# Mutations in a nanobody designed against nascent polypeptide-associated complex protein

The target was the nascent polypeptide-associated complex protein from Thermoprotei.

Target sequence: MMRLNREQRRMLERMGLVFKPIEGVQEVQIKLAGKTIIIRSPEVQVLEIKGGGKIYYVTGVEEEVPGEQQPQQLEISQEDIDLVVLRTGASPEEAKRALIESGGDIAKAILSLSQRKR

Starting nanobody, numbered sequentially along the chain: EVKLVESGGGLVQPGGSLRLSCAASGSTSDLLIMGWYRQTPGKQRDLVADILSQTYTNYGDSVKGRFTISRDNTKNTVYLQMNSLKPEDTAVYYCYGFTYFLSLYWGQGTQVTVSS

The predicted pose of the binder on its target:
């Protein structure tokens, strides 16, 4: 955490700048193409600038995680979606979701949606 | 560490113009804000202008509309274009740099005198 001496504090006040901690921060994420940087239990301070700009100071140990992988795409055909819609009356999106949750099993998807309707 | 060197001061008639320059050297990537203060003998330094990035400029009330601050990041240099100068603009003009570690640096100053 950055500490201000008396001269720095006076300068901030003269310039109309506000420098303060942000309490209770559990983590900070910086999302990049292909990865995310995570800083857990960070110390965070903010410098607020006249005109609305803000500069965040983040101190802590970083961890990198890969970017979100696309969900594994099940080969769910439009024909399967149409069949579930026909049998259940659900929307195409509900039918697709039920098929995904059922691992592509049409019978389980139909059963799942039919139980909700009844 | 940052070192700041001003240039461009001098004597000018009322209504005239001057352009001040301030070149930064050393740890110039640390610089968040660069700008200018001025001081008359026996008084505190007063803000003239400063600039953060290309987005946030700030001017003292007495110079708004007459002075323009700009910054050349490739040369680590800040400029102050002073137009329509008045005798009350007479002062020593100090370049300053403010880092995002909240440290403050000053140049040695350059005299601007506006007199008939």
């Amino acid at each position: 955490m950055m500490r201000l001496n008396r001269e720095q504090r006076r300068m901030l006040e003269r310039m109309g700048l506000v420098f303060k901690p942000i309490e209770g921060v559990q983590e900070v994420q910086i999302k990049l193409a292909g990865k995310t940087i995570i800083i857990r239990s960070p110390e965070v301070q903010v410098l607020e600038i006249k005109g609305g700009g803000k500069i965040y100071y983040v101190t802590g140990v970083e961890e990198e995680v890969p970017g979100e992988q696309q969900p594994q795409q099940l080969e769910i055909s439009q024909e399967d979606i149409d069949l579930v819609v026909l049998r259940t009356g659900a929307s195409p999106e509900e039918a697709k979701r039920a098929l995904i949750e059922s691992g592509g099993d049409i019978a389980k998807a139909i059963l799942s949606l039919s139980q909700r309707k009844r | 560490e940052v070192k700041l060197v001003e240039s461009g001061g001098g004597l000018v008639q009322p209504g005239g113009s001057l352009r001040l320059s301030c070149a930064a050297s050393g740890s110039t990537s640390d610089l968040l804000i660069m700008g200018w203060y001025r001081q008359t003998p026996g008084k505190q330094r007063d803000l003239v202008a400063d600039i953060l990035s290309q987005t946030y400029t700030n001017y003292g009330d007495s110079v708004k509309g007459r002075f323009t601050i700009s910054r050349d990041n490739t040369k680590n240099t800040v400029y102050l274009q002073m137009n329509s100068l008045k005798p009350e603009d007479t002062a020593v003009y100090y370049c300053y740099g403010f880092t995002y570690f909240l440290s403050l640096y000053w140049g040695q100053g350059t005299q601007v005198t506006v007199s008939s």

No experiment was performed, so all structures and effects on binding are model predictions.

## Round 1: tyrosine 56 to arginine

The predicted consequence of this CDR2 mutation was stronger binding. The starting nanobody had no reliable pose, whereas Arg56 packed on target Met15 and hydrogen-bonded to the backbone of target Met15 and Lys50. Its long, hydrogen-donating side chain probably supplied an anchor. This variant became the template, the best design so far and the basis for further mutations.

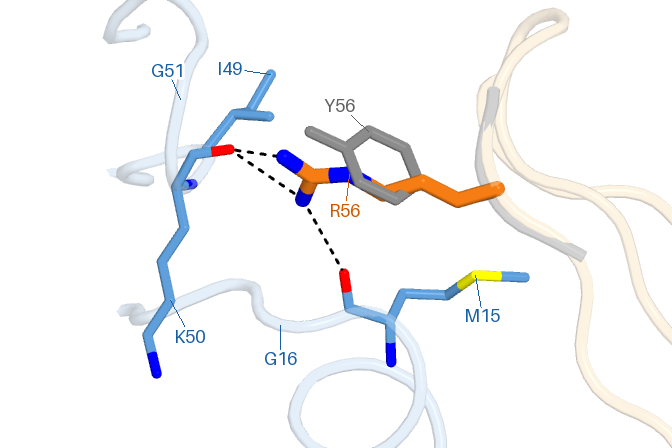
Tyrosine 56 to arginine near target Met15 and Lys50, with the old binder overlaid on the new pose (old side chain gray, new orange, target residues blue). Here and below, any dashes link polar atoms that lie close in one sampled model; the discussion ignores those that don't recur across predictions.

## Round 2: aspartate 50 to asparagine and leucine 102 to phenylalanine

These mutations appeared to impair predicted binding severely, and were discarded. In the template, Asp50 in CDR2 formed a salt bridge with target Arg14, while Leu102 in CDR3 packed on target Met2, Leu4 and Phe19. The variant could not be placed reliably. Losing the negative charge was a plausible cause, although neither change was isolated.

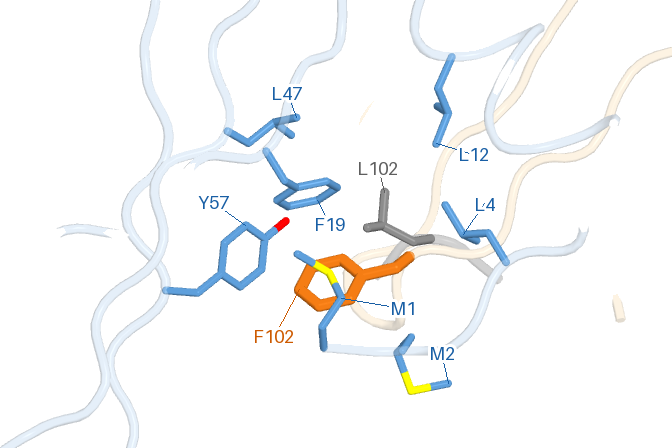
Leucine 102 to phenylalanine near target Met2, Leu4, Leu12 and Phe19.

## Round 3: arginine 56 to asparagine and phenylalanine 98 to isoleucine

This pair was annotated as reducing predicted affinity, and the template was kept. The shorter Asn56 lost the backbone hydrogen bonds and only grazed target Ile49, Gly52 and Gly53. In CDR3, Phe98 had packed on target Gln8 and Leu12, but Ile98 made little contact. The pose shifted, and framework Tyr37 lost its hydrogen bond to target Arg14.

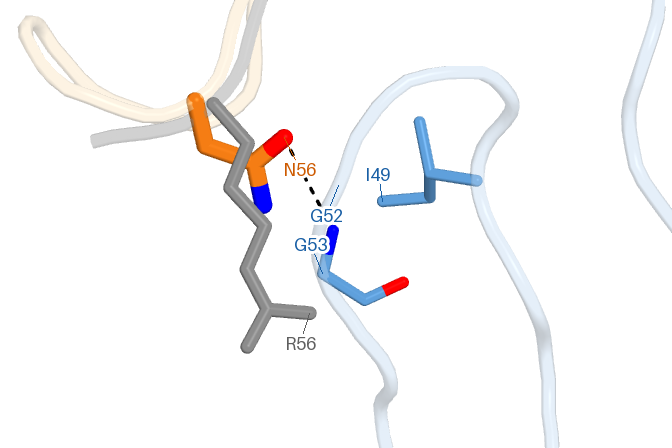
Arginine 56 to asparagine near target Ile49, Gly52 and Gly53, with the old binder overlaid on the new pose.

## Round 4: phenylalanine 98 to leucine, phenylalanine 101 to tyrosine and leucine 102 to tyrosine

Given these CDR3 mutations, the model expected greatly diminished binding, so none was retained. No dependable pose remained. Phe101 had only brushed target Met2, making the better-packed positions 98 and 102 likelier causes. Leu98 offered less surface, and Tyr102 may have brought a hydroxyl among nonpolar target residues.

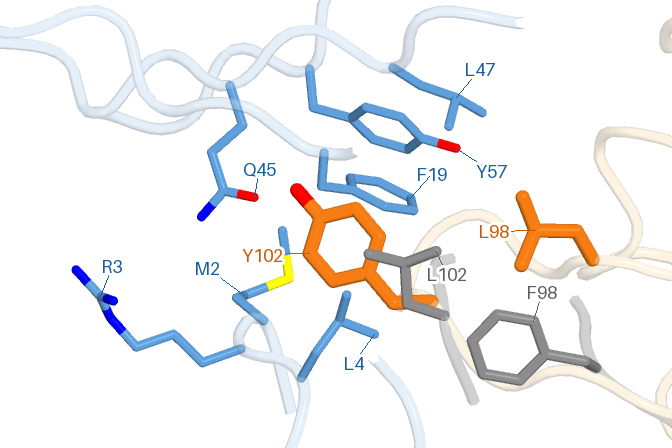
Leucine 102 to tyrosine and phenylalanine 98 to leucine, with target Met2, Leu4, Phe19 and Tyr57.

## Round 5: leucine 52 to alanine and leucine 102 to isoleucine

The computed consequence was weaker binding, and the template stood. Ala52 in CDR2 lost the packing of leucine on target Met15. Ile102 still packed on target Met2, Leu4 and Phe19 but lost the backbone hydrogen bond to target Gln8, perhaps because branching near the main chain altered the loop. Either loss could have contributed.

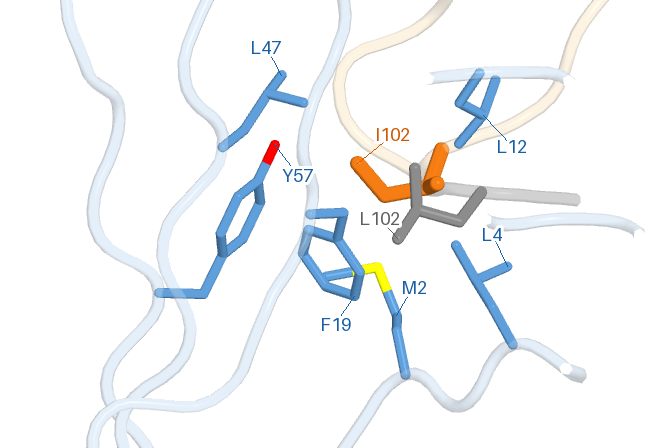
Leucine 102 to isoleucine near target Met2, Leu4 and Phe19.

## Round 6: phenylalanine 98 to glycine

This mutation appeared to damage predicted binding badly and was dropped. Without the ring that had rested on target Gln8 and Leu12, the nanobody had no reliable placement. Glycine probably left this helical surface uncovered and may also have loosened CDR3.

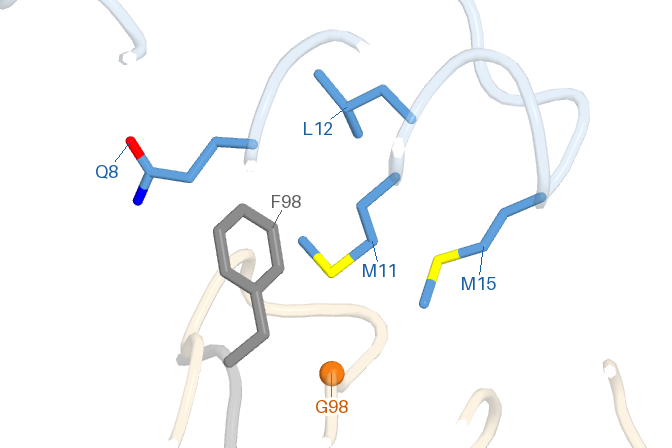
Phenylalanine 98 to glycine beside target Gln8, Met11, Leu12 and Met15.

## Round 7: arginine 56 to lysine and phenylalanine 98 to valine

The model's annotation for this pair was affinity-reducing, so the template was unchanged. Lys56 kept the positive charge but lost the backbone hydrogen bonds, merely skimming target Gly51 and Gly53. Val98 made no stable contact, and the pose shifted much as in round 3. Charge alone seemed unable to replace arginine, though the smaller residue at 98 confounded the comparison.

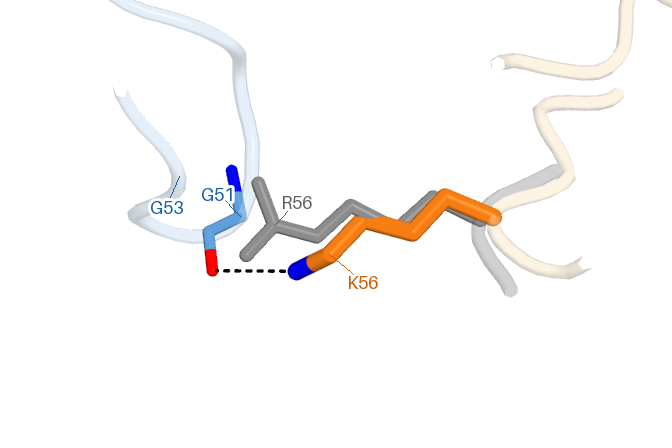
Arginine 56 to lysine near target Gly51 and Gly53, with the old binder overlaid on the new pose.

## Round 8: phenylalanine 98 to tyrosine and tyrosine 100 to isoleucine

With these CDR3 mutations, binding was expected to diminish, and both were set aside. Tyr98 preserved the packing on target Gln8 and Leu12 and added a hydrogen bond to the Gln8 backbone. Ile100 kept its backbone hydrogen bond to target Tyr57 but lost the packing on target Ile55, which may have outweighed that gain.

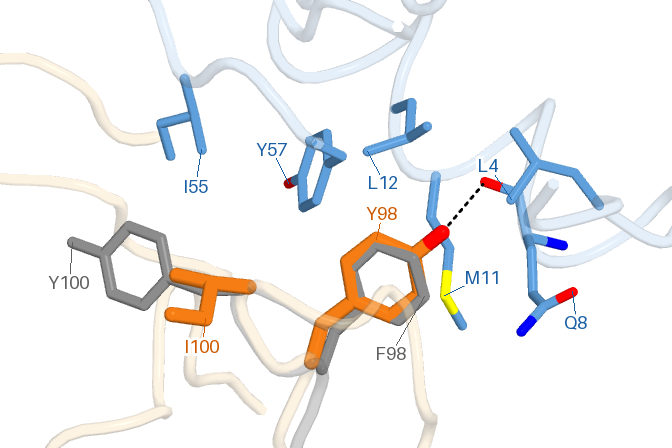
Phenylalanine 98 to tyrosine and tyrosine 100 to isoleucine, with target Gln8, Leu12, Ile55 and Tyr57.

## Round 9: isoleucine 33 to methionine and leucine 102 to phenylalanine

The predicted consequence was strengthened binding, and this variant became the template. Phe102 kept the contacts of leucine and also reached target Leu12 and Tyr57, apparently filling the hydrophobic patch more completely. In CDR1, Met33 packed on target Met11, where isoleucine had touched Met15. The mutations shared the credit, but the result pointed to Asn50 as the likelier problem in round 2.

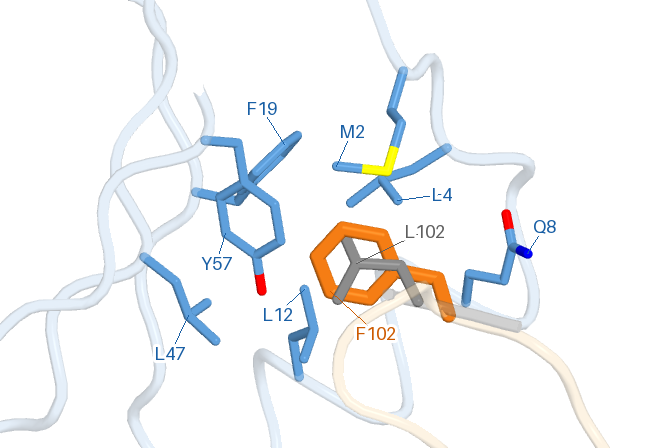
Leucine 102 to phenylalanine among target Met2, Leu4, Leu12, Phe19 and Tyr57.

## Round 10: phenylalanine 98 to isoleucine

This mutation appeared to impair modelled binding greatly and was rejected. Phe98 had packed on target Gln8, Met11 and Leu12, whereas Ile98 only grazed target Leu12 and Met15. The salt bridge from binder Asp50 to target Arg14 also disappeared, suggesting that a short, branched residue at 98 unsettled the wider interface.

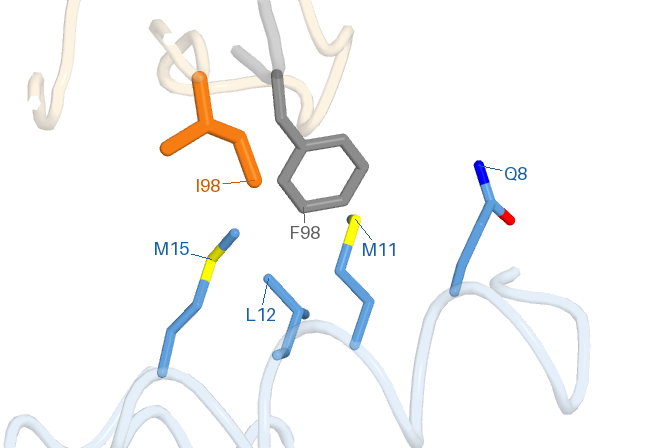
Phenylalanine 98 to isoleucine beside target Gln8, Met11, Leu12 and Met15.

## Round 11: arginine 56 to glutamate

This mutation was annotated as sharply reducing predicted affinity and was not kept. Arg56 had hydrogen-bonded to the backbone of target Met15 and Lys50, while the variant had no credible pose. A carboxylate cannot donate hydrogen bonds to backbone carbonyls, which probably mattered more than any attraction to the lysine.

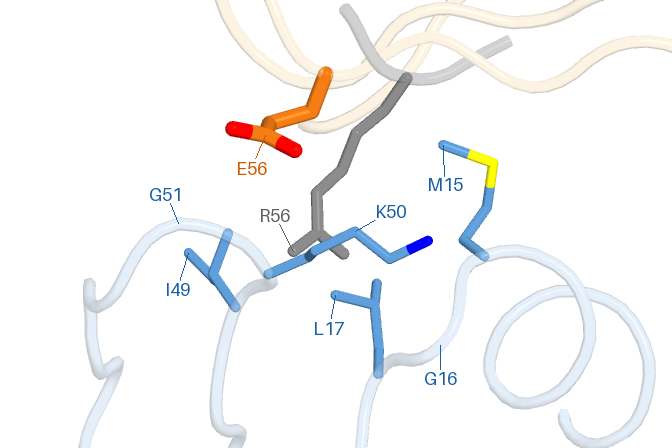
Arginine 56 to glutamate near target Met15, Ile49 and Lys50.

## Round 12: aspartate 50 to leucine

Given this mutation, the model expected much poorer binding, and the template remained. No reliable pose was found. Leucine might have packed on target Met15, as Asp50 had, but could not form the salt bridge with target Arg14. Together with round 2, this suggested a need for an acidic residue here.

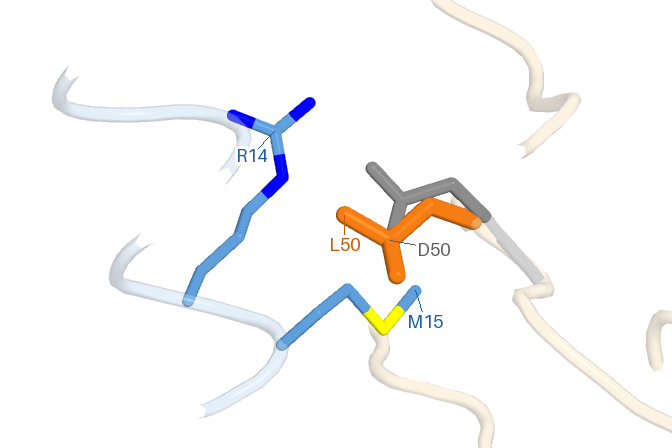
Aspartate 50 to leucine near target Arg14 and Met15, with the variant overlaid on the earlier pose.

## Round 13: phenylalanine 98 to histidine

The computed consequence was greatly weakened binding, so Phe98 stayed. Although histidine retained a ring, the variant could not be positioned reliably. The smaller, polar imidazole was presumably a poor partner for target Met11 and Leu12.

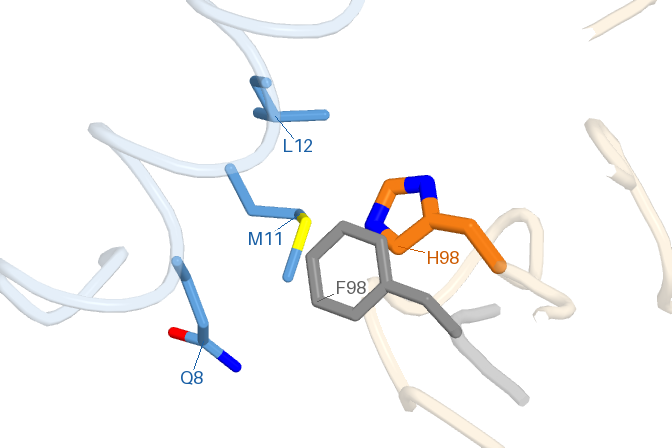
Phenylalanine 98 to histidine beside target Gln8, Met11 and Leu12.

## Round 14: phenylalanine 102 to tryptophan

This mutation appeared to impair predicted binding markedly and was discarded. Trp102 kept all the contacts of phenylalanine, including the backbone hydrogen bond to target Gln8, and also packed on target Leu47. The contacts did not explain the decline, although the larger ring may have crowded the site.

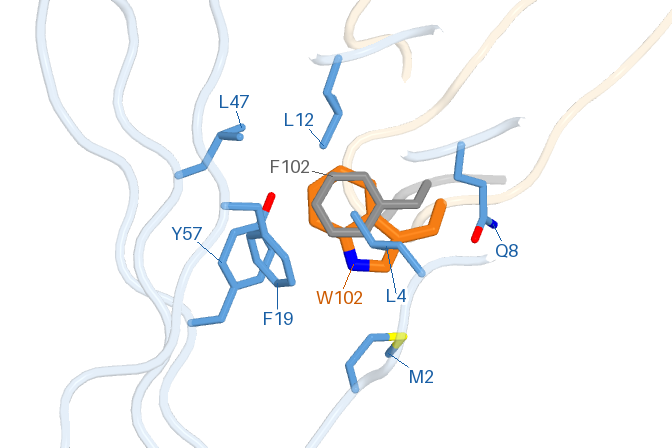
Phenylalanine 102 to tryptophan among target Leu4, Leu12, Phe19, Leu47 and Tyr57.

## Round 15: leucine 32 to glycine and leucine 52 to methionine

The model annotated this pair as strongly affinity-reducing, and neither mutation was kept. Leu32 in CDR1 had lightly touched target Leu12, Leu17 and Leu47, while Leu52 had packed on target Met15 and Leu17. The variant lacked a dependable pose. Glycine may have loosened CDR1, or methionine may have fitted less snugly.

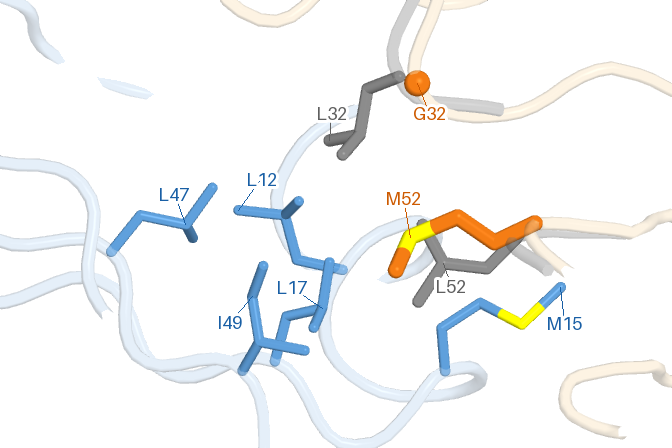
Leucine 52 to methionine and leucine 32 to glycine near target Met15, Leu17 and Leu47, with the variant overlaid on the earlier pose.

## Round 16: aspartate 50 to glutamate, threonine 55 to glycine and phenylalanine 98 to methionine

With these mutations, the model expected improved binding, and the variant became the template. The longer Glu50 kept the salt bridge and the contact with target Met15, and added packing on target Arg14. Position 55 in CDR2 made no stable contact before or after. Met98 packed only on target Met11, but binder Leu32 and Phe102 gained packing on target Leu47, and binder Phe101 on target Met2. Flexible methionine may have let the loops settle more closely, although no mutation was isolated.

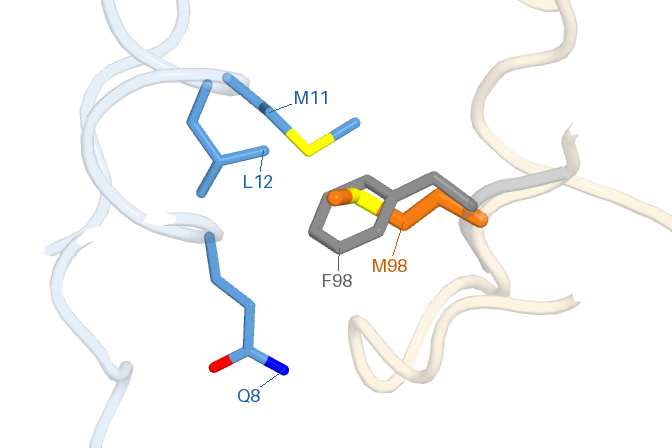
Phenylalanine 98 to methionine beside target Gln8, Met11 and Leu12.

## Round 17: glutamate 50 to phenylalanine and phenylalanine 102 to leucine

The predicted consequence was far weaker binding, and the template was retained. Phe50 lost the salt bridge and packed instead on target Ile49. Leu102 still reached target Met2, Leu4 and Phe19 but lost its other contacts, including the backbone hydrogen bond to target Gln8. The pose shifted and binder Tyr37 released target Arg14, consistent with both anchors having weakened.

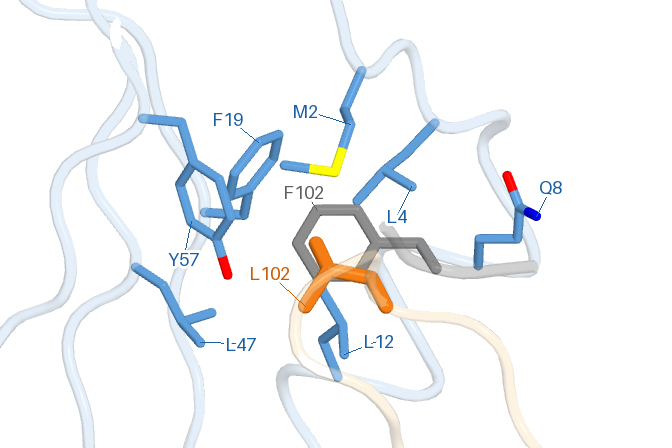
Phenylalanine 102 to leucine among target Met2, Leu4, Leu12, Phe19 and Tyr57.

## Round 18: leucine 52 to phenylalanine, tyrosine 96 to asparagine and phenylalanine 102 to lysine

These mutations appeared to impair predicted binding severely and were rejected. No reliable pose survived. Lys102 introduced a charge at the hydrophobic patch, Asn96 removed a CDR3 ring that had packed on target Met11, and Phe52 added bulk where leucine had met target Met15 and Leu17. Any of these could have contributed.

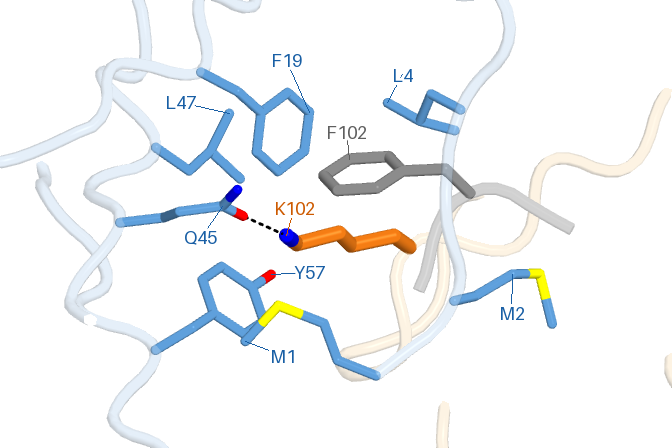
Phenylalanine 102 to lysine near target Met2, Leu4, Phe19 and Tyr57.

## Final design and target preferences

The best design came from round 16 and carried Met33, Glu50, Gly55, Arg56, Met98 and Phe102. Its predicted binding was far better than that of the starting nanobody, and its interface was modelled with confidence.

Final sequence: EVKLVESGGGLVQPGGSLRLSCAASGSTSDLLMMGWYRQTPGKQRDLVAEILSQGRTNYGDSVKGRFTISRDNTKNTVYLQMNSLKPEDTAVYYCYGMTYFFSLYWGQGTQVTVSS

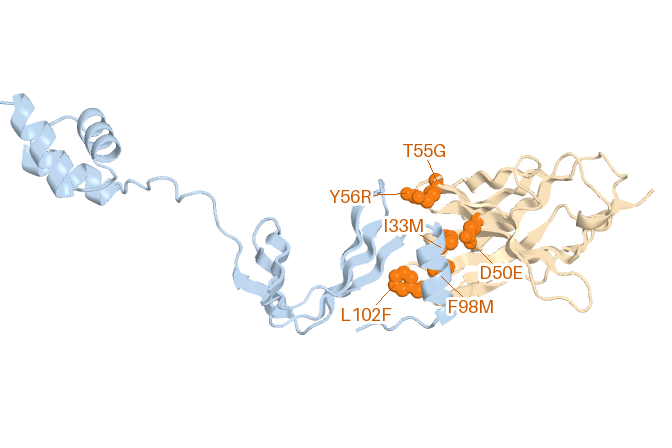
The final complex, with the target pale blue, the binder pale orange and side chains that differ from the start shown as orange spheres.

The predictions favored a largely hydrophobic interface secured by charged anchors. Binder position 50 needed an acidic side chain for target Arg14, which also hydrogen-bonded to binder Tyr37. Position 56 did best with arginine, which reached the backbone of target Lys50. Phenylalanine at binder position 102 suited the patch formed by target Met2, Leu4, Leu12, Phe19, Leu47 and Tyr57.

Position 98 favored methionine or phenylalanine against the helix bearing target Met11. Supporting contacts, never varied alone, came from binder Leu32 on target Leu47, binder Met33 and Leu52 on target Met15, binder Tyr96 on target Met11, and binder Tyr100 on target Ile55.

The predictions argued against removing the negative charge at binder position 50, placing one at 56, using glycine, isoleucine or histidine at 98, or enlarging 102 to tryptophan. Tyrosine and lysine at 102 also fared poorly, though only alongside other mutations.